Side chains tested in a minibinder for an antirestriction protein

The target is an antirestriction protein from Gammaproteobacteria, and the chain shown may be only one domain of it. The binder covers a surface made of three parts: a greasy groove between helices, a strip of neighbouring strands that mixes oily and charged side chains, and the polar loops between them. The structures are computed models, and every reported effect on binding comes from a calculated interface score, not from an experiment.

Target sequence: MAKTNIRQQITDQFIHALEQGTRPWRCTWDQSQTFNIPVNLSTGDDYHGINVAILWAMQLDQKYSTGHWLTYRQAQKLGGQVRKDEHSTPAVFYKAIEKETDEVDADGEAVTEQIRIMRRFNVFNLDQIDGLDAPDPRPRFGFEPIEAVERIVNATGITVLHGGARACYQPNTDIITIPDRDRFSSAADYSVTVLHELAHATKTRDRCNRPKYEASVRKGAYAFEELVAEMTATYAMSALGLHGQTFEDSAGYIDYWLSILKEDQSAIFRAAAQAETAYQWLIGHLRTQETPRAA
Starting binder sequence: MFYFFSGDENLTAEELDEEEFKEVMEDAQLILDFMKRHGASEEELQEKREIIERMKRLFNGEDDEDNGYDYQSLFLYLLFNAF

Folding the sequences together gives this model.
Amino acid sequence: MAKTNIRQQITDQFIHALEQGTRPWRCTWDQSQTFNIPVNLSTGDDYHGINVAILWAMQLDQKYSTGHWLTYRQAQKLGGQVRKDEHSTPAVFYKAIEKETDEVDADGEAVTEQIRIMRRFNVFNLDQIDGLDAPDPRPRFGFEPIEAVERIVNATGITVLHGGARACYQPNTDIITIPDRDRFSSAADYSVTVLHELAHATKTRDRCNRPKYEASVRKGAYAFEELVAEMTATYAMSALGLHGQTFEDSAGYIDYWLSILKEDQSAIFRAAAQAETAYQWLIGHLRTQETPRAA
Amino acid sequence: MFYFFSGDENLTAEELDEEEFKEVMEDAQLILDFMKRHGASEEELQEKREIIERMKRLFNGEDDEDNGYDYQSLFLYLLFNAF
């Protein structure tokens, strides 16, 4: 009972946000702000997966000015102090540790034993902490943001055809079709749209090899894949310092997402984990594109 | 309103940190017990015990020559390197 409370509590918060018409992983445009990927100020490491969405949702709700987070102990070690009466936010880490035993079941399959650790750490936003300064901003990549998106597209080798009224990825041909660039209100809107279709392309065996989601609700597998793609594109845009709207808004999936989350308390966690993998696969192309030294 | 806070609003940040450490130590023991059940060598078990002892020292504010670490980071290392 107590060990499953945090999983259901987080799922319930996402359900609540969706019931209000808010998508927590889209903590940007309507507020005239672009949220960066949340960072642990002590280690310098990015947060990943579900923690990105959790920390963004809290940043939006509490109107925090920064995406820098620390545990109570980390704040103290840096010489800061969490203010009295401030409330923490849970960052969640999950690991299943498995070992095959020597036993076999009645079908002759090896018996596997596992333990599952779901560790919560209480973190505080820098805005809740006295005595610390925000770090100096640093570029994350050596490319201009819109250029970085184009480099990702080119590095995947996926054919992108321009024309028509819709954006889609076609699995049978491995082709993205997307409206002409002049149909978009901005380069950023084009970028998030092509990243969304690239996210679908990552599902294939040669890329991220995502398993099909087995849904009990009508159109649930499609809706789950759309959730993964939307989160992936948003994470990538944030890492590049961009904000945009896809050509067709995914808000029509909200009722399907609600049905999935109400039936499966692990669904949001699995979607966020799959989105993290796809996001890292996409931006990983920027890390392998070394710029030769001019001097 | 979008809200992830704990339902127990009576705990100070320091009390939450102390409760968190207790839970971390319980999880570390679960990992160690699992390794023992599955035949981990005494050398492997001793390595993990040394990590657990370092976590205790860091929590208690004792000096540690490995200056960049906190007990949370060491626990995550233990968790992701159990086998």

In the starting model, the binder's N-terminal loop lay in the helical groove, where F4 met the target's F14, I54, A57 and M58. The binder's long first helix ran along the strands. There F34 covered I97 and I115, while E23 and D27 formed salt bridges with the target's R119. The C-terminal helix added F75, L76 and L79 against F93, I117 and F121. Each design below changed the running best at one or two positions.

1. The first design carried F2S, in the N-terminal loop. It was more likely to bind, by the model, and became the running best. F2 had packed against the target's A17, P24, A57 and D61, whereas S2 only grazed Q13 and D61. Backbone hydrogen bonds from M1 to H16 and from Y3 to Q13 also disappeared. The listed contacts therefore do not explain the gain; they show only that this phenylalanine was not needed in the model.

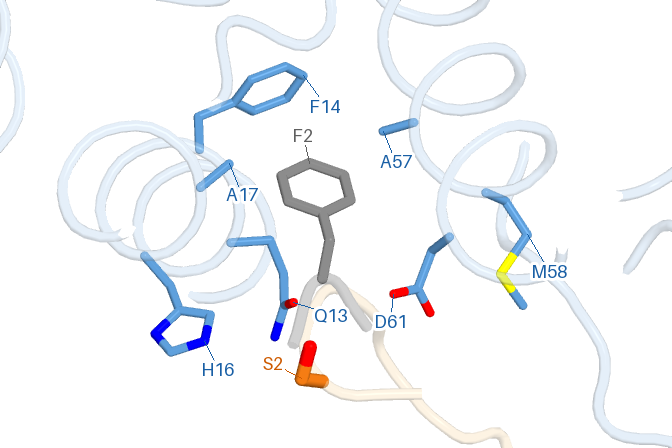
Close-up of F2S, with the old side chain in gray, the new one in orange and the target's residues, including Q13, A17, A57 and D61, in blue. Each close-up shows one of several predicted models, with close polar atoms joined by dashes; the text follows the consensus of the predictions, so the two can differ.

2. The next design combined L16E, on the first helix, with L58V, on the second. The modelled interface improved, and both mutations were carried forward. L16 had made only slight contact with the target's S88 and N122; E16 hydrogen-bonded to S88 and packed against N122. A polar side chain probably suits these polar neighbours better than leucine does. Residue 58 had no steady target contact before or after, but the two mutations were not separated, so the credit stays shared.

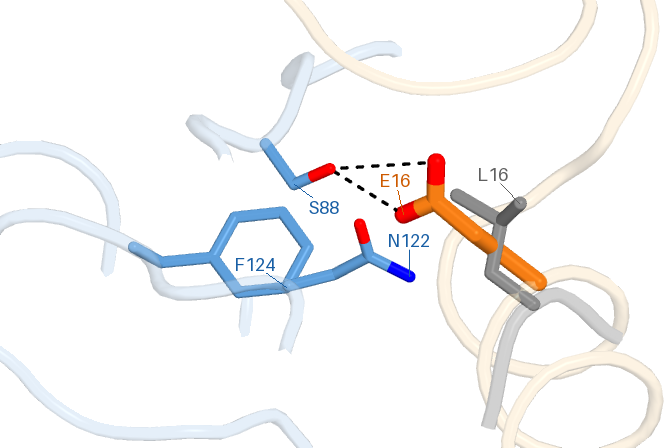
Close-up of L16E beside the target's S88, N122 and F124.

3. F4Y came next, in the N-terminal loop, and predicted binding was essentially unchanged, so the running best stood. F4 had reached I10, Q13, F14, I54, A57 and M58 of the target. Y4 sat instead against A17, A57 and D61, while the binder's F5 picked up I10, Q13 and I54. The neighbouring phenylalanine may have compensated by filling the greasy space that F4 left.

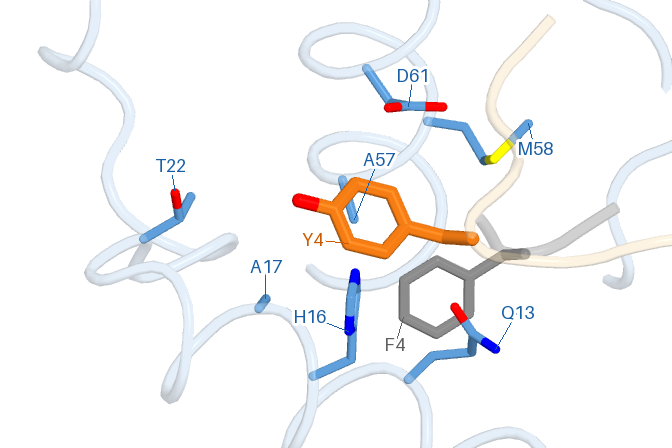
Close-up of F4Y with nearby target residues, including Q13, A17, A57 and D61.

4. This design paired M1L with Y3S, at the very start of the binder. The model saw no real difference, and neither mutation was kept. M1 had made only faint contacts, while Y3 had packed against the target's D61 and used its backbone to hydrogen-bond with Q13. Neither L1 nor S3 held a steady contact. F5 gained I10 and P90 but lost H87, a rearrangement that may have offset the losses.

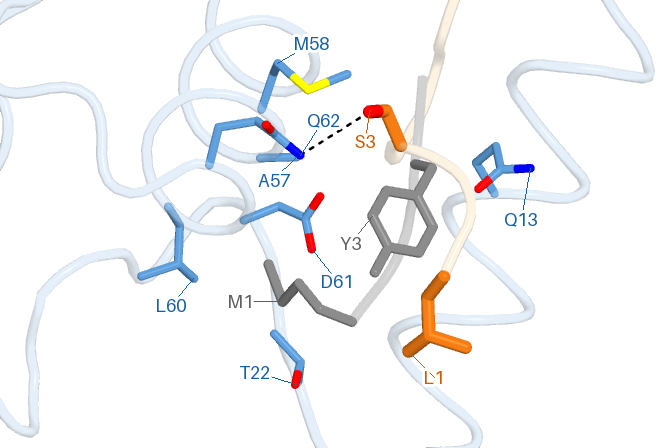
Close-up of M1L and Y3S near the target's Q13, A57, M58 and D61.

5. D17Q, on the first helix, was predicted to weaken binding and was dropped. D17 had formed a salt bridge with the target's R73 while packing against Y72 and R73; Q17 kept only the contact with Y72. Glutamine is polar but uncharged, so the loss of the charge pairing is a likely reason. The binder's F59 and Y71 also lost their packing against R73.

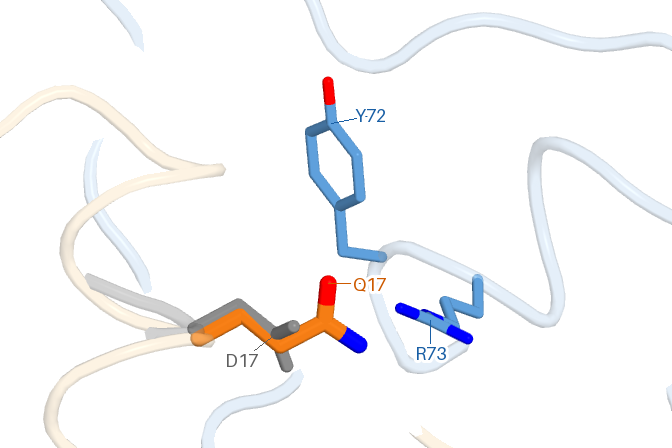
Close-up of D17Q beside the target's Y72 and R73.

6. E16D kept the negative charge on a side chain one carbon shorter. By the model this design was less likely to bind, and E16 was retained. D16 still hydrogen-bonded to the target's S88, and to N122 as well, but it no longer packed against N122. Farther away, F4 lost I10 and Y71 lost R73. Because the polar contacts survived, the contact list gives no clear reason for the decline.

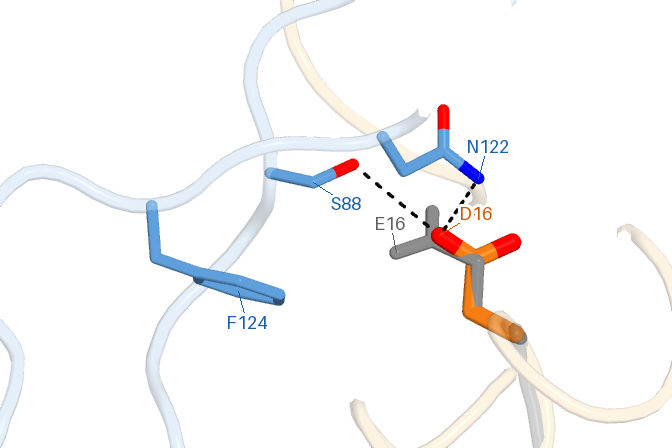
Close-up of E16D beside the target's S88, N122 and F124.

7. D70Y changed the loop just before the third helix. The modelled interaction became much weaker, and the mutation was not carried forward. D70 had hydrogen-bonded to the target's Q74 and packed against it; Y70 moved to R73 instead. Tyrosine is much larger than aspartate and lacks its charge, so it probably could not replace that compact polar contact. New contacts from G68 and Y69 to S42 and T43 did not make up for the change.

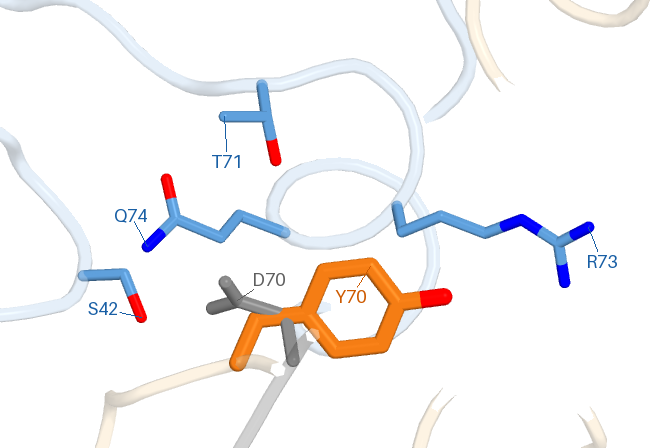
Close-up of D70Y near the target's S42, T71, R73 and Q74.

8. E14A and E16Q were made together on the first helix. Predicted binding held level, leaving the running best in place. A14 still packed against the target's Y72, as E14 had. Q16 kept the hydrogen bond to S88 but lost the packing against N122. Glutamine is as long as glutamate and still polar, which may be enough here, although the pairing prevents a firm verdict on either position.

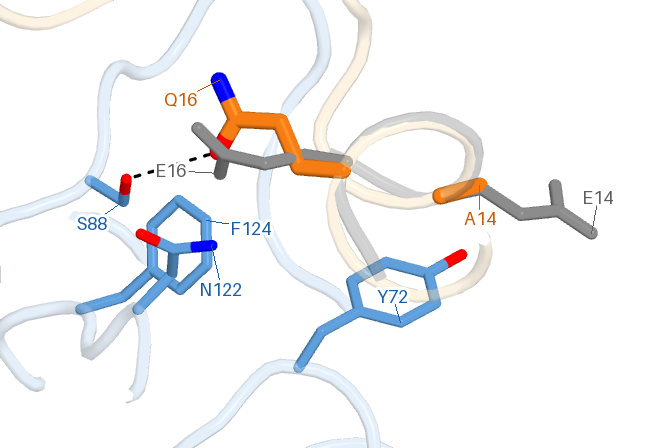
Close-up of E14A and E16Q near the target's Y72, S88, N122 and F124.

9. F4Y was tried again, now with D64E. The modelled interface neither improved nor deteriorated to any meaningful degree, and nothing was carried forward. Y4 made only a glancing contact with the target's Q13, while F5 again took up I10, Q13 and I54. Residue 64 had no steady target contact in either form. As before, F5 may have covered for the missing phenylalanine.

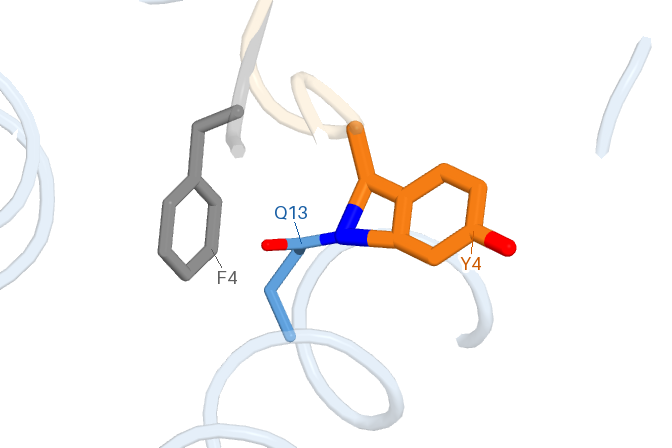
Close-up of F4Y near the target's Q13, with the old binder laid onto the new pose.

10. F59E, on the second helix, left the predicted strength of binding about where it was, so F59 stayed. F59 had packed against the target's R73 and hydrogen-bonded to it through the binder's backbone. E59 formed a salt bridge with the same arginine. The exchange looks even: R73 can pair with an acid or lie against an aromatic ring.

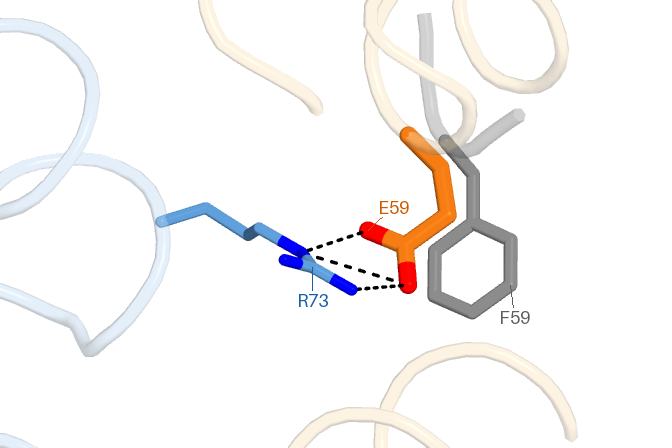
Close-up of F59E beside the target's R73.

11. Here F5Y was combined with E16S. The pair was predicted to weaken binding and was rejected. F5 had packed against the target's M58, Q62 and H87, but Y5 kept only H87. S16 merely brushed N122 and lost the hydrogen bond to S88. Serine is shorter than glutamate, which may account for the lost reach, but the model does not show how much each mutation cost.

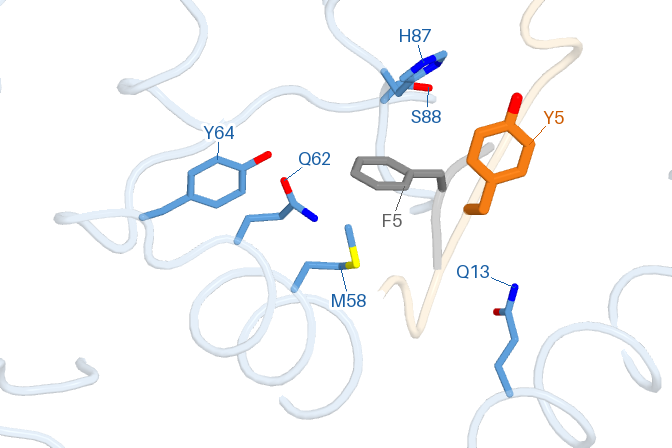
Close-up of F5Y near the target's M58, Q62, H87 and S88.

12. F75Y, on the third helix, was joined by F83L, near the C-terminus. The outcome was a tie by the model, and the running best remained. Y75 packed against the target's R119 and F121 just as F75 had, while L83 touched I97 and K99 only lightly. Tyrosine keeps the aromatic ring, which probably explains why the contacts at position 75 survived.

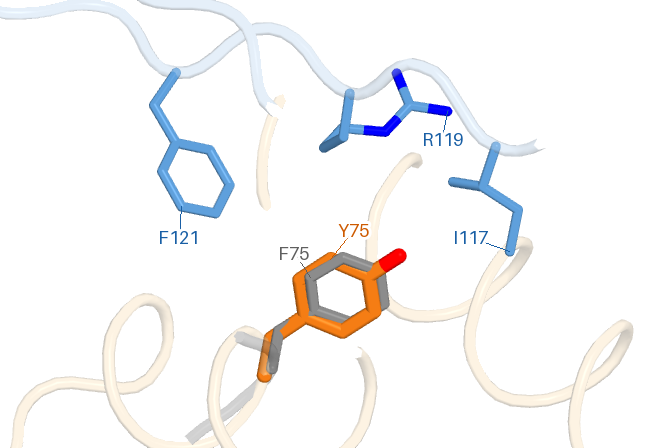
Close-up of F75Y against the target's I117, R119 and F121.

13. F4I was paired with E65P. The modelled interaction was neither clearly stronger nor clearly weaker, and both mutations were left behind. I4 made only light contact with the target's Q13, M58 and D61, while F5 spread onto Q13, I54 and P90. Residue 65 had no steady target contact before or after. The shift of F5 may again have offset the smaller side chain at position 4.

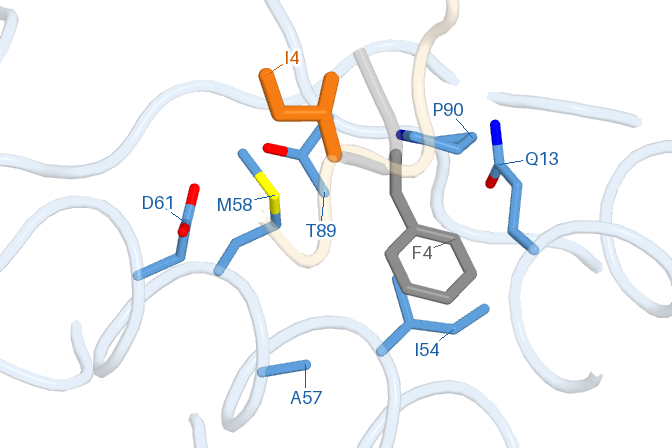
Close-up of F4I near the target's Q13, I54, A57, M58 and P90.

14. F4R was combined with E16D. Binding was predicted to weaken, and the running best stood. R4 left the greasy groove and both packed against and hydrogen-bonded to the target's H87. D16 only skimmed S88 and N122. A charged arginine is a poor match for an oily groove, but E16D had already scored worse alone, so the decline cannot be assigned to F4R.

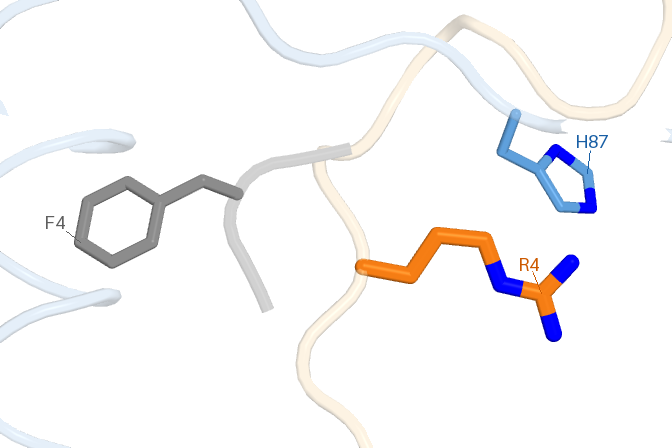
Close-up of F4R beside the target's H87, with the old binder laid onto the new pose.

The overall best was the second design, which carries F2S, L16E and L58V. It was predicted to bind far better than the starting binder.

Final binder sequence: MSYFFSGDENLTAEEEDEEEFKEVMEDAQLILDFMKRHGASEEELQEKREIIERMKRVFNGEDDEDNGYDYQSLFLYLLFNAF

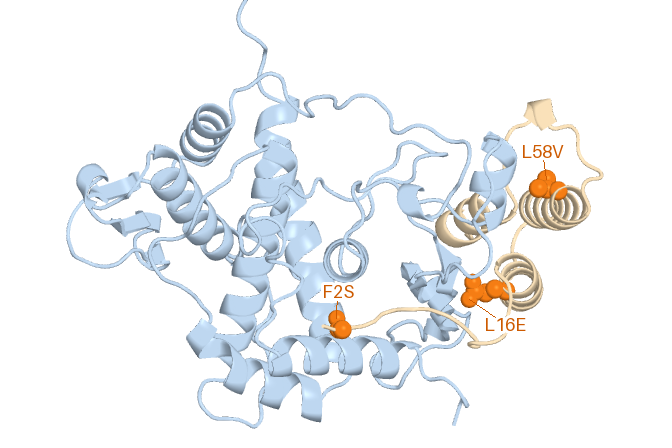
The whole final complex, with the target in pale blue, the binder in pale orange and the side chains that differ from the start shown as orange spheres.

For this target, the predictions favor a binder that matches each part of the surface separately. In the helical groove, they favor keeping F5 as phenylalanine, though its one replacement came with E16S. Position 4 is more forgiving: tyrosine was tolerated, as was isoleucine alongside E65P, while arginine remains doubtful. At position 2, serine was preferred to phenylalanine.

Near S88 and N122, a long polar side chain at position 16 looks best. Glutamate did well, glutamine held level alongside E14A, and the shorter aspartate scored worse. Near R73 and Q74, the predictions favor keeping the acids D17 and D70 and avoiding a bulky aromatic at 70; position 59 accepted either phenylalanine or glutamate.

Along the strands, F34, L76 and L79 cover oily residues while E23 and D27 pair with R119. These five positions were never varied, so their importance is inferred from contacts alone. An aromatic at 75 keeps its place against R119 and F121.